# Antibody Fv mutations against a Bacillota DUF3846 domain-containing protein

The target was a DUF3846 domain-containing protein from Bacillota, or possibly one domain of it: MGKIKVVIKKIGRNPIVTIIEDDLKTAQRIVKGRIEIVSVANGIDMIVNEEGKLNGSEPNFYIAQNGYTDLIFGDVLFTGVDYEEGTQISLTDGQIQYVLDWLNNCRKPKGDEQGEEFIRYYIDI

The starting Fv, with its heavy (HC) and light (LC) chains each numbered sequentially: VH: QVQLQESGAGLVKPSETLSLTCGVAGGLGGFRRLSWIRQPPGKGLEWIGEINRFGYARYNPSLKSRVTISVDTSKSQFSLKLSSVTAADTAVYYCARKDVDESTIGALVYWGQGTLVTVSS VL: DIQMTQSPSILSASVGDRVTITCRASQSKWIIVAWYQQKPGKAPTLVIYDAKYLASGVPSRFSGTESGTEFTLTISSLQPDDFATYYCQQRNGHFLTFGQGTKLEIK

All structures and binding changes here came from computation, not measurement.

## Mutant 1: HC I105→G

HC I105 sat in CDR-H3, with unknown contacts because the starting Fv could not be reliably placed on the target. In this binder, HC I105→G greatly boosted predicted binding. The glycine backbone hydrogen-bonded to target E50, so removing the branched side chain probably let the loop approach or bend as needed. This became the working design.

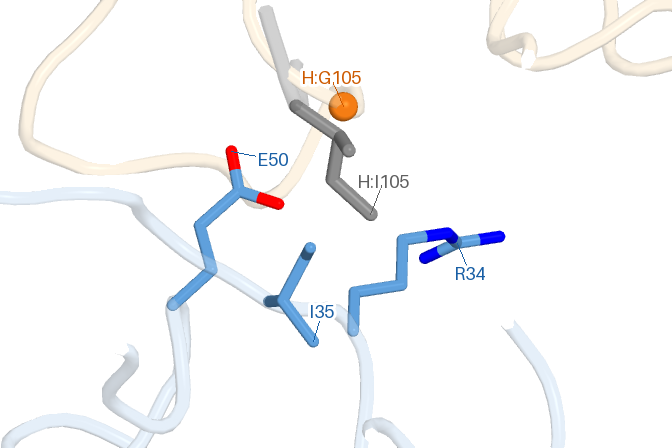
HC I105→G near target R34, I35 and E50, with the old side chain gray, the new one orange and target residues blue. Only one of the repeated predictions is pictured each time, with dashes for its possible hydrogen bonds; the text follows the consensus of the predictions, so the two can differ.

## Mutant 2: HC G55→R, LC I31→L

HC G55 (CDR-H2) grazed target N66, and LC I31 (CDR-L1) grazed target L24. The variant gave a predicted affinity gain. The arginine packed against target N66, while the leucine stayed peripheral. The added packing may have helped, but neither mutation was tested alone. Both were carried forward.

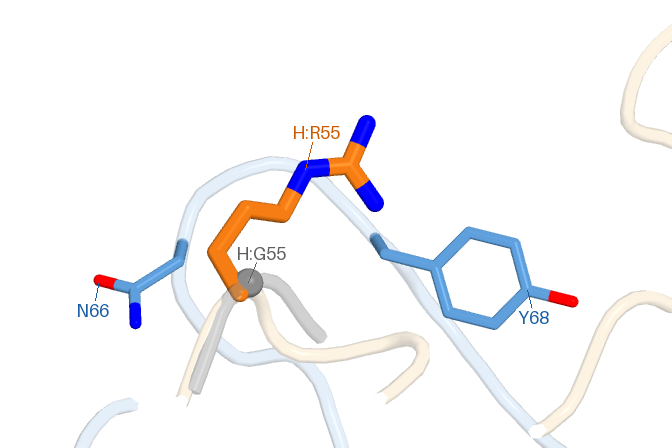
HC G55→R with target N66 and Y68.

## Mutant 3: HC D101→I, LC D50→W

HC D101 (CDR-H3) lightly touched target L54, and LC D50 (CDR-L2) formed a salt bridge with target R34. The modelled complex was likely no tighter or looser than with the working design. The isoleucine remained marginal, while the tryptophan lay against target R34 and hydrogen-bonded to target E50. These contacts perhaps offset the loss of two salt bridges, the aspartate's and that between HC K98 and target E50. Neither mutation was kept.

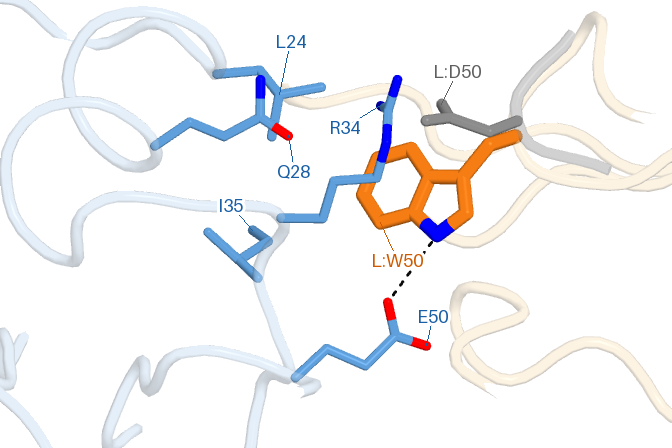
LC D50→W with target R34, I35 and E50.

## Mutant 4: HC R53→I, LC G93→Y

HC R53 (CDR-H2) formed salt bridges with target E36 and D70 and packed against target Y68. LC G93 (CDR-L3) skimmed target I37 and G86 through Q88. The predicted consequence was much worse binding, and the pair was dropped. The isoleucine lost both bridges, while the tyrosine pressed against target I37, I47, T87 and Q88 and hydrogen-bonded to target T79. Lost charge pairing, crowding in CDR-L3 or both could be responsible.

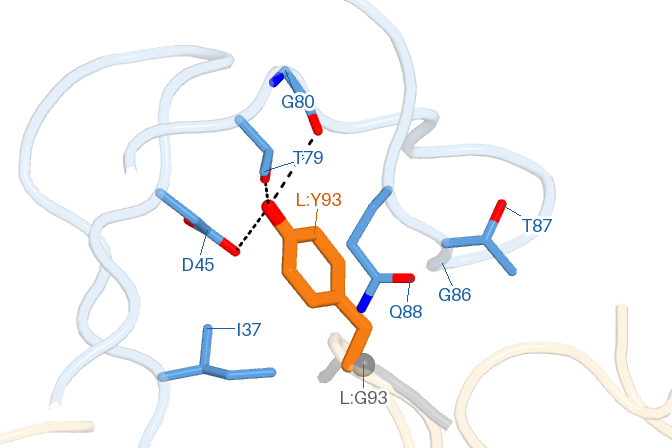
LC G93→Y with target I37, T79, T87 and Q88.

## Mutant 5: HC Y56→F

HC Y56 (CDR-H2) rested on target S39, V40 and A41 and hydrogen-bonded to the target V40 backbone. My read on the prediction: probably a loss in affinity. Phenylalanine, lacking the hydroxyl, kept only the packing on target S39. The hydroxyl may have helped seat the ring along this strand, and tyrosine stayed.

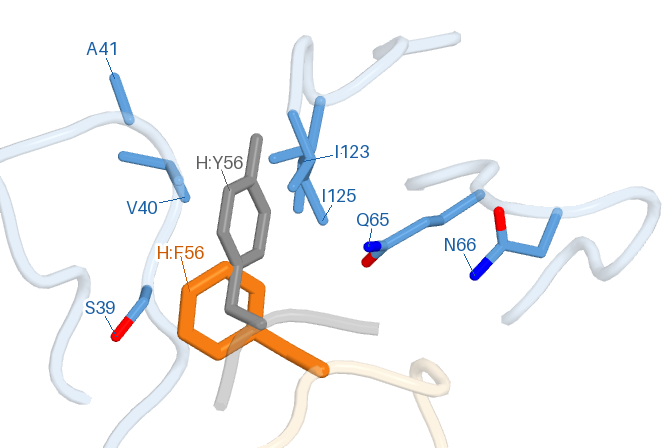
HC Y56→F with target S39, V40 and A41.

## Mutant 6: LC I32→F, LC F95→M

LC I32 (CDR-L1) packed against target L24, and LC F95 (CDR-L3) covered target E84 through G86. In predicted binding, this variant underperformed the working design. The new phenylalanine also reached target I35, but methionine only brushed target G86, and LC H94 lost its backbone hydrogen bond there. Losing the flat CDR-L3 ring was a plausible cause, though not isolated. Neither mutation was retained.

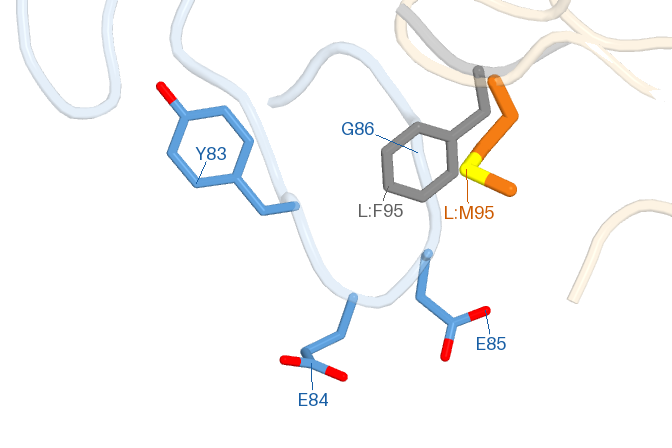
LC F95→M with target Y83 through G86.

## Mutant 7: HC N52→V, LC I32→K

HC N52 (CDR-H2) hydrogen-bonded to the target S39 backbone, while LC I32 leaned on target L24. Together, the mutations sharply reduced predicted binding and were discarded. Valine made no stable contact. Lysine bonded to the target I35 backbone and formed a salt bridge with target E50, whose backbone lost its bond to HC R32. Burying a charge in a formerly hydrophobic spot may have been costly, but the valine could also have contributed.

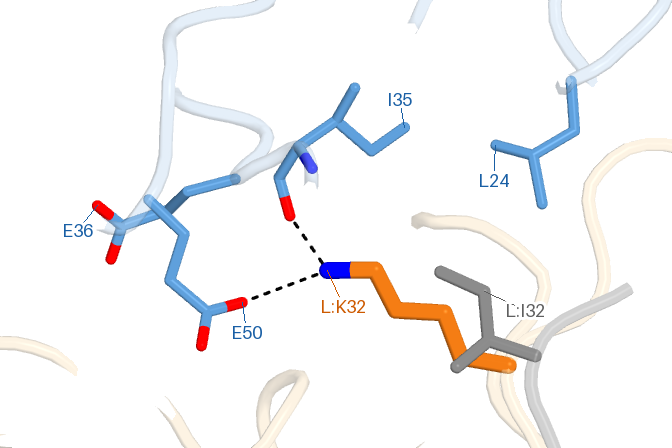
LC I32→K with target L24, I35 and E50.

## Mutant 8: HC S103→N, LC G93→S

HC S103 (CDR-H3) packed against target E50 and E51, hydrogen-bonding to the former, and LC G93 lay close to target I37 and G86 through Q88. The result was a predicted affinity loss, so neither mutation advanced. Asparagine bonded to target R34 and E51 instead, and the new serine to the target G86 backbone. Both larger side chains may have fitted less comfortably despite these hydrogen bonds.

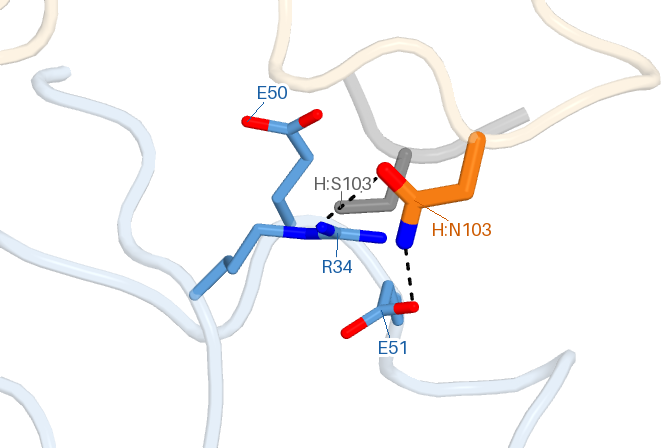
HC S103→N with target R34, E50 and E51.

## Mutant 9: LC G93→S, LC F95→Y

LC G93 made only glancing contacts around target G86, while LC F95 lay across target E84 through G86. The modelled complex was likely looser than with the working design, which stood. Serine made little contact this time. Tyrosine bonded to the target Y83 backbone but no longer packed against target E84 and E85. Two losses sharing LC G93→S cast suspicion on it without isolating it.

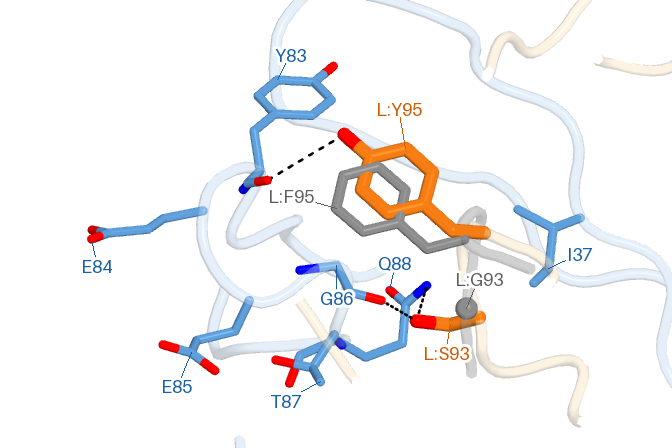
LC F95→Y and LC G93→S with target I37 and Y83 through Q88.

## Mutant 10: LC G93→D

LC G93, bordering target I37 and G86 through Q88, was now changed alone. Computed binding worsened greatly. The Fv could no longer be placed reliably, leaving no contacts to interpret. A carboxylate probably suited neither the limited space nor nearby target D45. Glycine stayed.

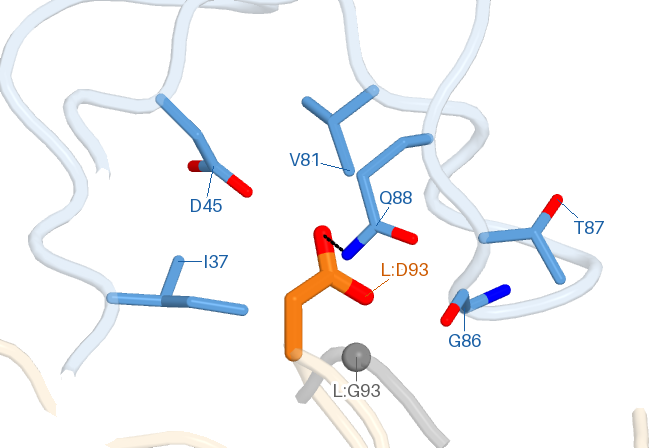
LC G93→D with target I37, D45 and G86 through Q88.

## Mutant 11: LC N92→D

LC N92 (CDR-L3) brushed target E85, G86 and T87. I read this prediction as a large loss in affinity, and asparagine was retained. Aspartate also touched the target only lightly, so its contacts did not explain the drop. Repulsion from target E84 and E85 was a possibility, since charges interact without touching.

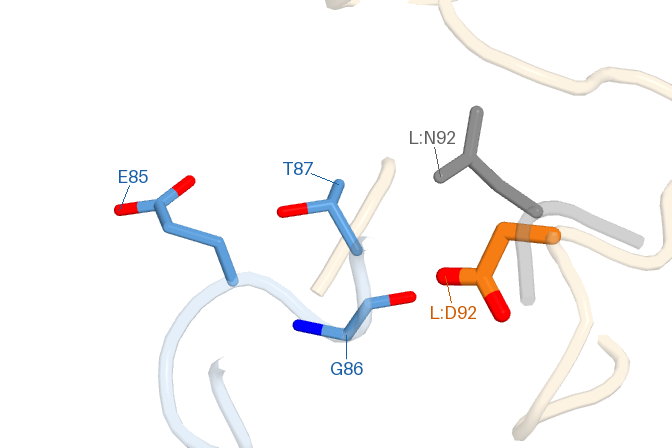
LC N92→D with target E85, G86 and T87.

## Mutant 12: HC S103→T, LC K29→F

HC S103 hydrogen-bonded to target E50. LC K29 (CDR-L1) formed a salt bridge with target D22, packed against target T87 and bonded to the target Q88 backbone. The variant's predicted binding fell short of the working design's. Threonine still packed against target E50 and E51, and phenylalanine against target T87, but all three polar links vanished. Packing alone apparently could not replace them, and both mutations were dropped.

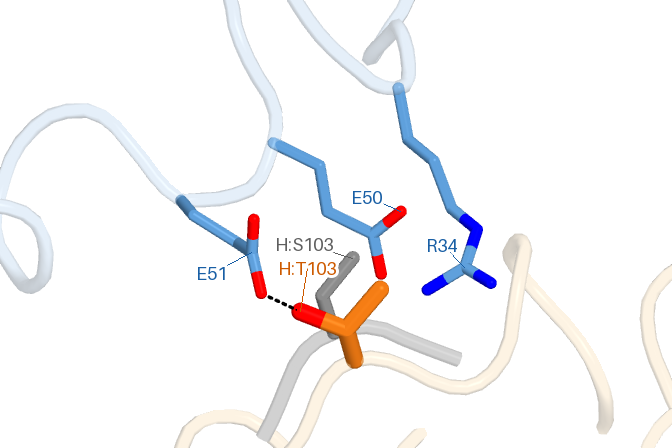
HC S103→T with target R34, E50 and E51.

## Mutant 13: LC Y53→F

LC Y53 (CDR-L2) just reached target R34. In this binder, LC Y53→F did not appreciably alter predicted binding. Phenylalanine made the same faint contact, suggesting that this hydroxyl, unlike that of HC Y56, contributed little. The working design was unchanged.

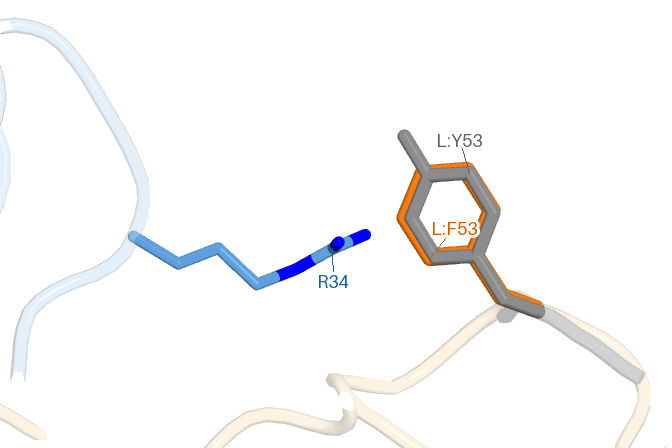
LC Y53→F with target R34.

## Mutant 14: HC N52→T, HC R58→F

In CDR-H2, HC N52 bonded to the target S39 backbone, while HC R58 hydrogen-bonded to target S39 and leaned on target Y83. The pair produced a predicted affinity gain and was kept. Threonine only grazed target S39, but phenylalanine packed against target S39, V81 and Y83. Better hydrophobic coverage may have outweighed the lost polar links, which included HC R53 to target E36 and HC Y56 to target V40. Neither mutation could be credited alone.

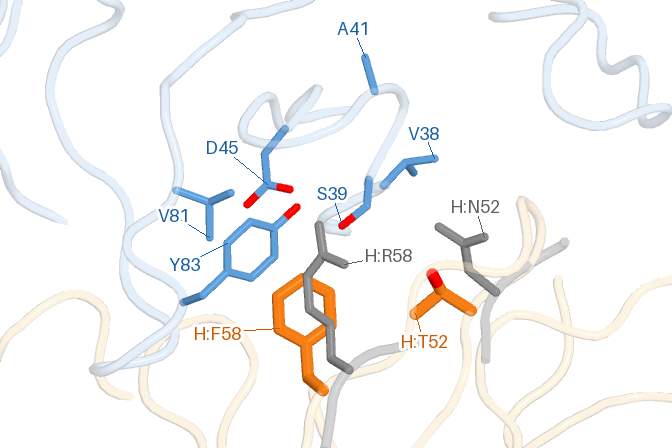
HC R58→F and HC N52→T with target S39, V81 and Y83.

## The best design and what the target wants

Mutant 14 ranked best, with predicted binding far above the start. It carried HC N52→T, G55→R, R58→F and I105→G, plus LC I31→L: VH: QVQLQESGAGLVKPSETLSLTCGVAGGLGGFRRLSWIRQPPGKGLEWIGEITRFRYAFYNPSLKSRVTISVDTSKSQFSLKLSSVTAADTAVYYCARKDVDESTGGALVYWGQGTLVTVSS VL: DIQMTQSPSILSASVGDRVTITCRASQSKWLIVAWYQQKPGKAPTLVIYDAKYLASGVPSRFSGTESGTEFTLTISSLQPDDFATYYCQQRNGHFLTFGQGTKLEIK

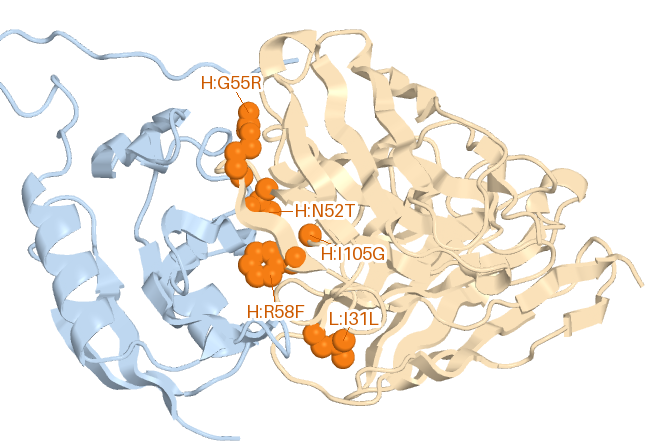
The whole final complex, with the target pale blue, the binder pale orange and side chains that differ from the start as orange spheres.

The predictions favored positive side chains facing the target's acids: HC R33 at target E36, HC K98 at target E36 and E50, HC R53 at target D70, and LC K29 at target D22. Around target E50, they favored a glycine at HC 105 and probably a small hydrogen-bonding serine at HC 103.

Aromatic rings carried most of the modelled packing. HC F54, Y56 and F58 lined target V38 through A41 and its surroundings, with tyrosine preferred at HC 56. LC W30 covered target A27, I35 and I47, LC H94 engaged target I37, D45 and G86, and LC F95 lay over target E84 through G86.

The clearest things to avoid were aspartate at LC 92 or 93, isoleucine at HC 105 and removal of the HC Y56 hydroxyl. With less certainty, since the mutations came in pairs, the predictions also argued against any side chain at LC 93, a bulkier or charged one at LC 32, and trading the salt bridges of HC R53 or LC K29 for hydrophobic residues.